Student: The starting design is this nanobody: QVQLQESGGGLVQAGGSLRLSCAASGNTYSISLMGWYRQAPGKEREFVAAIFRNGSAYYADSVKGRFTISRDNAKNTVYLQMNSLKPEDTAVYYCASIPSFYWGQGTQVTVSS

Its target is a GTA-gp10 family protein from Alphaproteobacteria: MARQISGEVSLKVGRQVRRLRLEIGGILDLEDHFDMGLVPLLTTRLPECRLGDLAALLVAMTGGAPADEGARRTAAADIHEAGIATAAKAIARCLELTFSGSECSPVVEESVGKKPVRGRRAPSHPT

Computed backbone of the complex, before any changes:
Amino acid sequence: MARQISGEVSLKVGRQVRRLRLEIGGILDLEDHFDMGLVPLLTTRLPECRLGDLAALLVAMTGGAPADEGARRTAAADIHEAGIATAAKAIARCLELTFSGSECSPVVEESVGKKPVRGRRAPSHPT
Amino acid sequence: QVQLQESGGGLVQAGGSLRLSCAASGNTYSISLMGWYRQAPGKEREFVAAIFRNGSAYYADSVKGRFTISRDNAKNTVYLQMNSLKPEDTAVYYCASIPSFYWGQGTQVTVSS
């Protein structure tokens, strides 16, 4: 029985298990690779379910550089072996865990011009 | 499993307003990002708006300033307030969980001139 480590998702590839975790460095590498912010990646790119995009995500989640074409080709082979639907669900779960309780919205910062805060905040001294 | 049900579509004249609702049920607690997409006849589905659990919202350029996404976490419901509607907003509107992409069945919005 594989133990679930905090922030990790397991993906079975044949007889092997890949441990998926997306850290801040991996997020930055993905933004550089896709030349887009994380929210557009999630909302406009990921719904197309492209194998190359899933491969880049899997590379970043296993500690590799998504810009490395060789790493992406190996990840694509892993995805094919695990099953595309199975791998996509594991990748989605890893993303959900990464964003649990954390936001990367510039709208909150633009709206109030301050550090991010939870929920809406009104001034306590309005004059 | 997550089930999504859209409502609030209909026929409206250009310049008018509609409010769409998306009720989520099932294992919804882990879903932090919900969105609206639309698909016009003969076109690919396109992103409209998304909202995080904390209320942070993102919009496609074509709808900024006209559409507002919001959510009521107590009701597990996400809303799309659509103002200043144009004929090019005519489409089937879909609610989706992101990044798991459970999809609703869609609601038709028709904007006549």

How does it sit?

Tutor: It lies against the target's helices. Numbering each chain sequentially, binder Tyr37 hydrogen-bonds to the backbone of target Thr43, which binder Phe47 also touches. CDR2's Phe52 and Tyr58 cover target Val39. In CDR3, Ile98 meets target Leu42, Pro99 meets target Ala92, Leu95 and Glu96, and Phe101 meets target Leu46 and Pro47. All structures and binding effects here are computed, not measured.

Student: What happens with R53E, S56L and A57G?

Tutor: Predicted affinity is far lower. Binder Arg53 only grazes target Glu103; Glu53 forms a salt bridge with target Arg93 but approaches negative Glu96, so repulsion may contribute. Binder Phe101 also loses target Pro47.

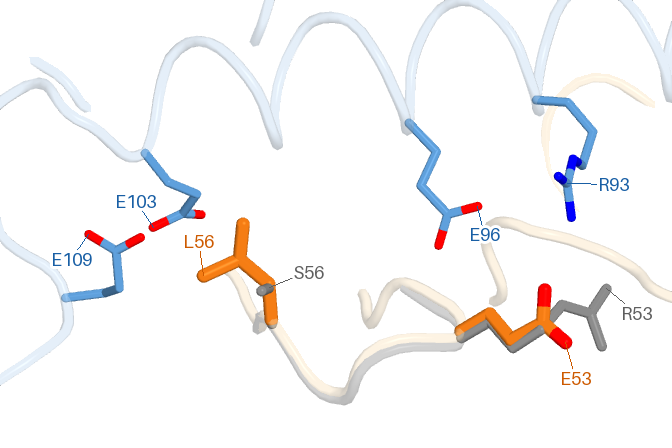
S56L and R53E near target Arg93 and Glu96, with old side chains gray, new ones orange and target residues blue. The close-ups each come from a single predicted structure, whose polar contacts are dashed; some don't hold up in repeat predictions, and the text doesn't count them.

Student: And A50K with I98P?

Tutor: This variant is much less likely to bind, by the model, and has no reliable pose. The original residues lie by target Thr43 and Leu42; lysine may crowd that surface, and proline may distort CDR3.

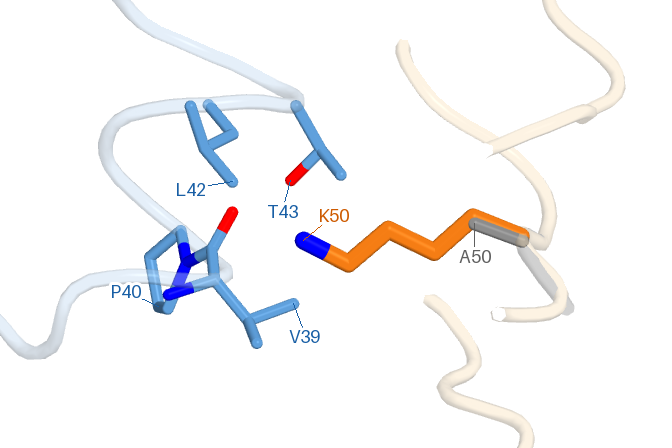
A50K overlaid on the baseline pose near target Leu42 and Thr43.

Student: What about S30N and S100Y?

Tutor: The modelled interface deteriorates. Binder position 30 stays marginal, while Tyr100 turns serine's glancing contacts into packing on target Ala92 and a hydrogen bond to Glu96. Binder Pro99 loses that glutamate, but the contacts don't clearly explain the decline.

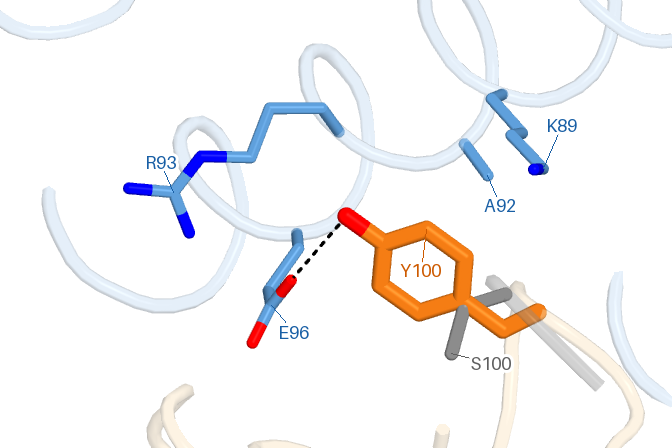
S100Y beside target Ala92 and Glu96.

Student: How do N54D, S56D and I98N fare?

Tutor: The calculation strongly disfavors them and finds no dependable placement. Two acids replace residues near target Glu103 and Ser105, possibly repelling the glutamate, and asparagine removes a hydrophobic partner for target Leu42.

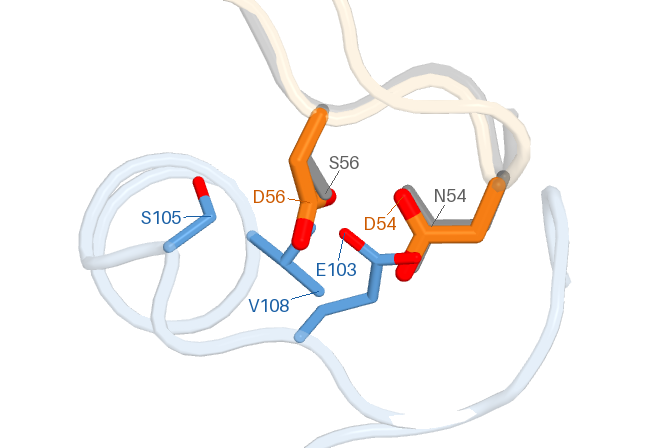
N54D and S56D overlaid on the baseline pose near target Glu103 and Ser105.

Student: What do S56F, S100I and F101W do?

Tutor: Predicted affinity drops steeply. Binder Phe56 gains packing on target Pro106 and Val108, and binder Ile100 only brushes target Lys89. Binder Trp101 trades target Leu46 for Cys49, and binder Pro99 leaves target Glu96. The added bulk may displace the loops.

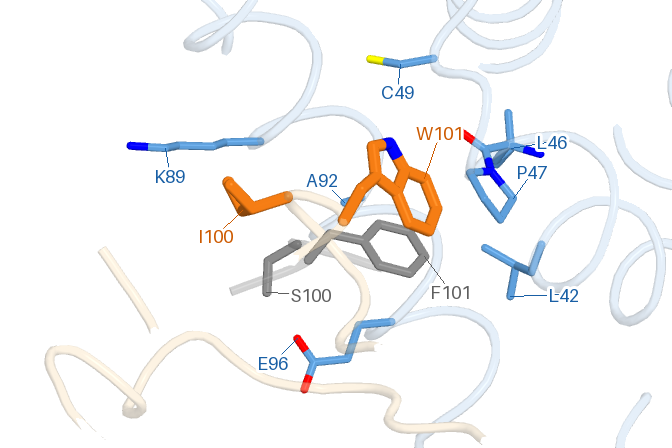
F101W and S100I near target Pro47, Cys49 and Lys89.

Student: And F52L, Y58N and F101G?

Tutor: Binding is far less likely, by the model, with no trustworthy pose. Removing the rings that cover target Val39, Leu46 and Pro47 plausibly sacrifices too much hydrophobic packing at once.

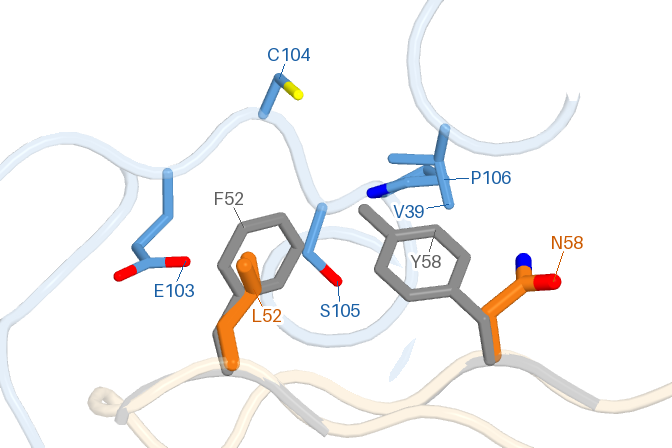
F52L and Y58N overlaid on the baseline pose near target Val39 and Glu103.

Student: What about L33K with F101Y?

Tutor: The pair is heavily disfavored by the calculation, and its placement is uncertain. Binder Leu33 lies near target Leu42, where burying a charge could be costly; tyrosine's hydroxyl may also suit target Leu46 and Pro47 poorly.

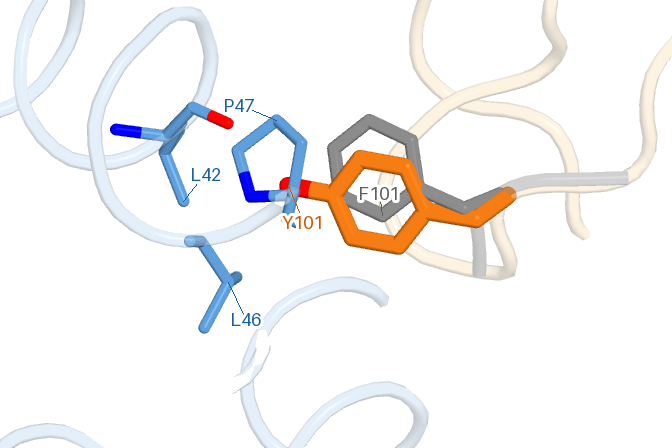
F101Y overlaid on the baseline pose near target Leu46 and Pro47.

Student: How about Y58H, S100T and F101N?

Tutor: Predicted affinity is lower. Binder His58 keeps target Val39, and binder Thr100 gains target Ala88 and Lys89. However, binder Asn101 exchanges target Leu46 and Pro47 for Cys49, and binder Phe52 and Ile98 lose target Val39 and Leu42, respectively. Those nonpolar losses may outweigh the gains.

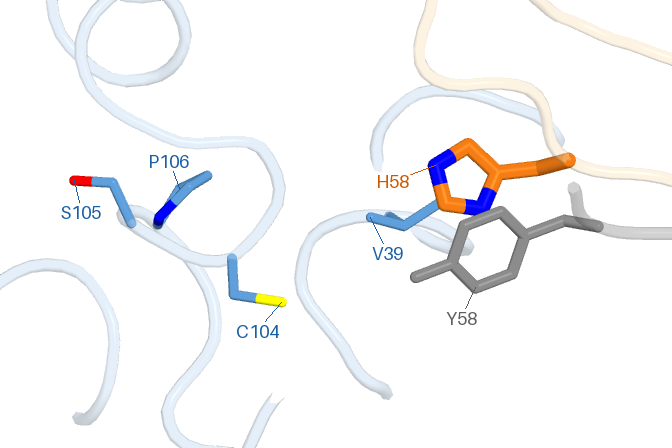
Y58H beside target Val39 and Pro106.

Student: What comes of I31D, P99L and F101L?

Tutor: The modelled interface improves, making this the baseline. Binder Leu99 keeps only target Glu96, binder Leu101 moves to target Ala88, and binder Asp31 has no steady partner. In the shifted pose, binder Ser32 hydrogen-bonds to target Glu96 and binder Leu33 rests on target Leu42. Closer CDR1 engagement may help, though no single edit can be credited.

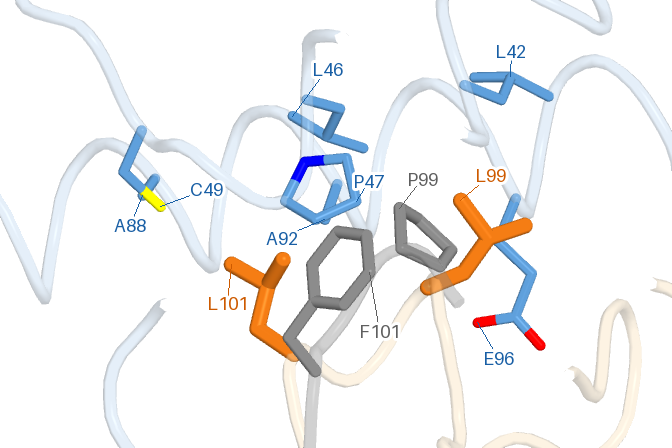
P99L and F101L near target Ala88 and Glu96.

Student: From there, what about Y58F and I98L?

Tutor: The calculation disfavors them, and the binder sits differently. Binder Phe58 keeps target Val39 and adds Phe99, while binder position 98 drifts from grazing target Leu42 and Thr43 to grazing Ala88 and Ala92. These contacts offer no clear cause.

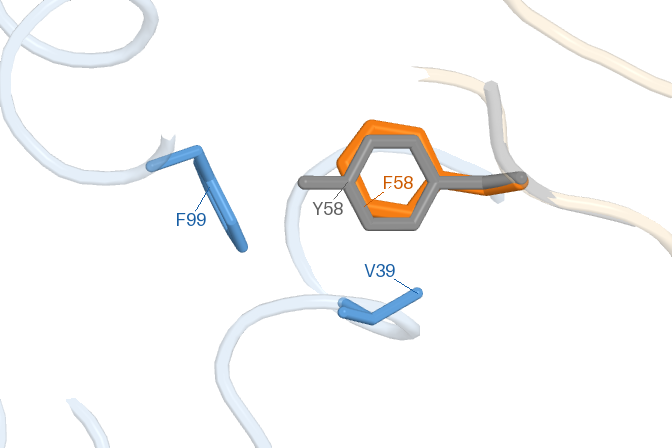
Y58F beside target Val39 and Phe99.

Student: And Y58R with L101R?

Tutor: The modelled interface deteriorates sharply. In a different pose, binder Arg58 leaves target Val39 for Phe99, and binder Arg101 leaves target Ala88 for Glu48 and Cys49. Long, charged side chains probably fit the original nonpolar sites poorly.

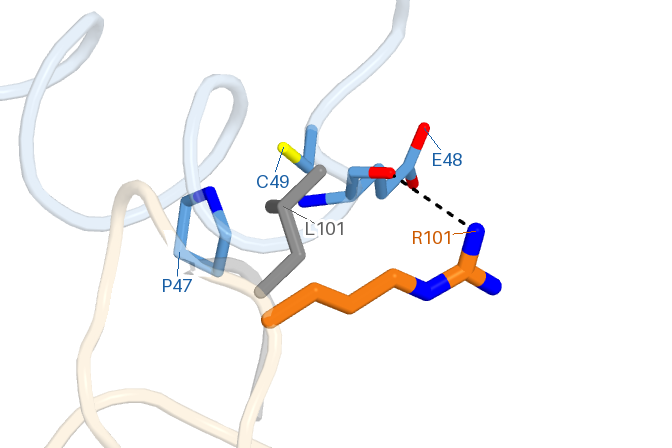
L101R beside target Glu48 and Cys49.

Student: What do L99I and Y102F do?

Tutor: Predicted affinity is much lower. Binder Ile99 keeps target Glu96 and adds Ala92, while binder position 102 stays uninvolved. Binder Ser30 loses its hydrogen bond to target Glu96, and binder Phe52 loses target Val39. Isoleucine's branching near the backbone may reposition the loop.

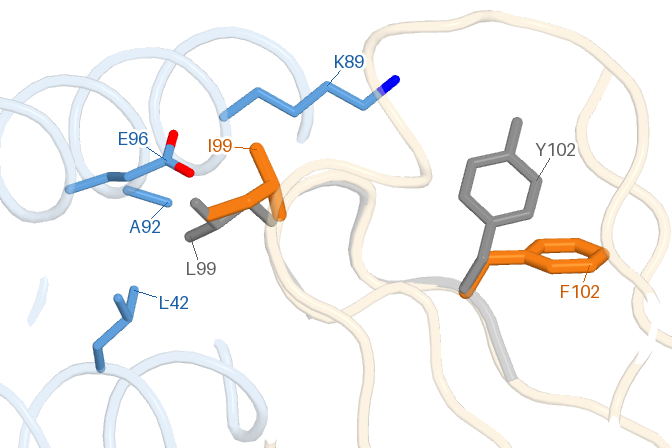
L99I and Y102F with target Ala92 and Glu96.

Student: What if Y102F comes with F52M?

Tutor: Predicted affinity is about unchanged, so the baseline stays. Binder Met52 keeps target Phe99 but loses Val39, while binder Leu99 gains target Leu42. Methionine seems an adequate hydrophobic substitute, and Y102F looks tolerable, casting suspicion on L99I in the previous variant.

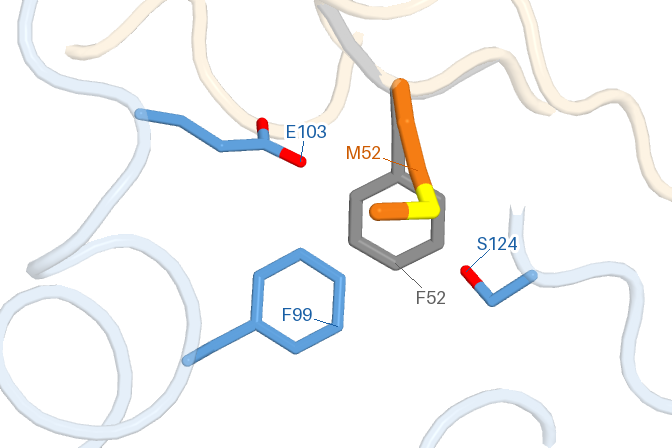
F52M near target Phe99 and Glu103.

Student: How do Y58N, L99W and Y102V fare?

Tutor: This variant is more likely to bind, by the model, and becomes the baseline. Binder Trp99 reaches beyond target Glu96 to Leu42, Leu95 and Phe99, and binder Arg45 forms a salt bridge with target Glu48. That may offset lost CDR1 hydrogen bonds and binder Asn58's fainter contact with target Val39. Binder Val102 has no steady partner.

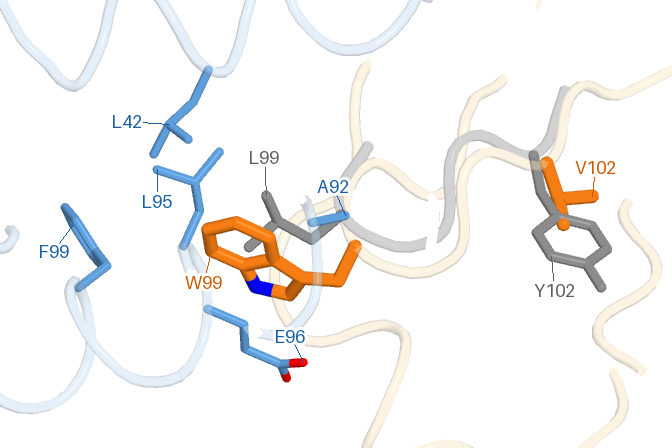
L99W and Y102V with target Leu42, Leu95 and Phe99.

Student: What about F52A, Y59K and I98R?

Tutor: They are strongly disfavored by the calculation, leaving no credible pose. In the baseline, binder Phe52 covers target Val39, Phe99 and Pro106, binder Ile98 meets target Thr43 and Pro47, and binder Tyr59 is uninvolved. Alanine probably leaves a gap, and arginine may bury a charge.

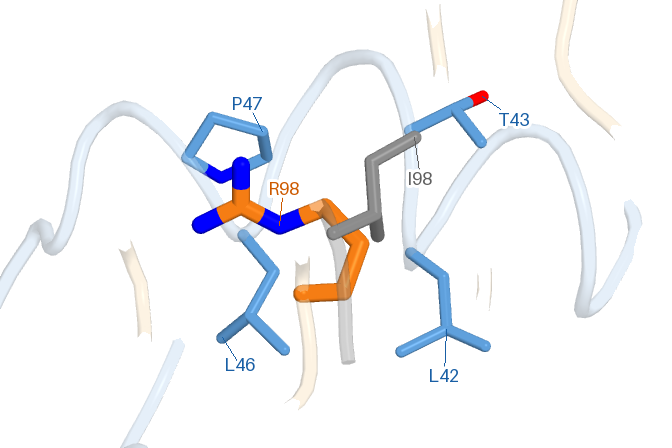
I98R near target Thr43 and Pro47.

Student: And Y29D with W99L?

Tutor: Predicted affinity is higher, and both edits are kept. Binder Leu99 gives up target Leu42 and Phe99 but retains Leu95 and Glu96. Unlike the uninvolved tyrosine, binder Asp29 makes a backbone hydrogen bond with target Arg93, which binder Ser30 also engages. These gains may outweigh the lost salt bridge and binder Asp31's approach to like-charged target Glu96.

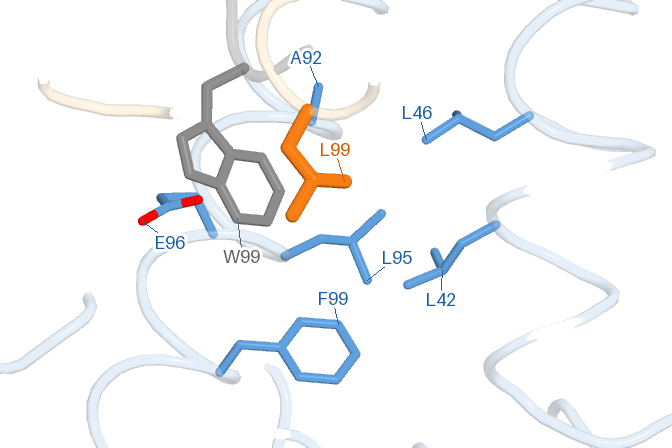
W99L near target Leu42, Leu95 and Glu96.

Student: Which design is best overall?

Tutor: That one, with far higher predicted affinity than the start. It carries Y29D, I31D, Y58N, P99L, F101L and Y102V: QVQLQESGGGLVQAGGSLRLSCAASGNTDSDSLMGWYRQAPGKEREFVAAIFRNGSANYADSVKGRFTISRDNAKNTVYLQMNSLKPEDTAVYYCASILSLVWGQGTQVTVSS

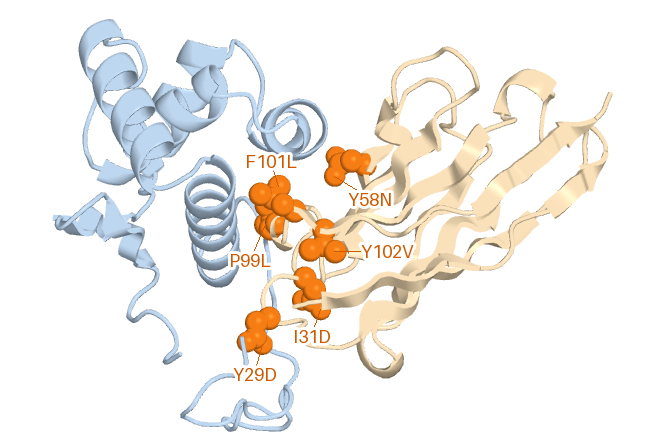
The final complex, target pale blue and binder pale orange, with side chains that differ from the start as orange spheres.

Student: So what does this target want?

Tutor: The predictions favor hydrophobic packing with a polar rim. Binder Tyr37 and Phe47 hold target Thr43, binder Leu33 meets target Leu42, and a large nonpolar residue at binder 52 covers target Phe99. Leucine or tryptophan at binder 99 suits target Leu95 and Glu96, and leucine at binder 101 fits among target Leu46, Cys49, Ala88 and Ala92. At the rim, binder Asp29 and Ser30 engage target Arg93, while binder Ser32 and Arg53 engage target Glu96.

Because edits come in groups, the warnings are tentative. The predictions disfavor variants that put positive charge against the nonpolar patches, add acids to CDR2, replace binder Ile98, shrink binder Phe52 to alanine or put isoleucine at binder 99.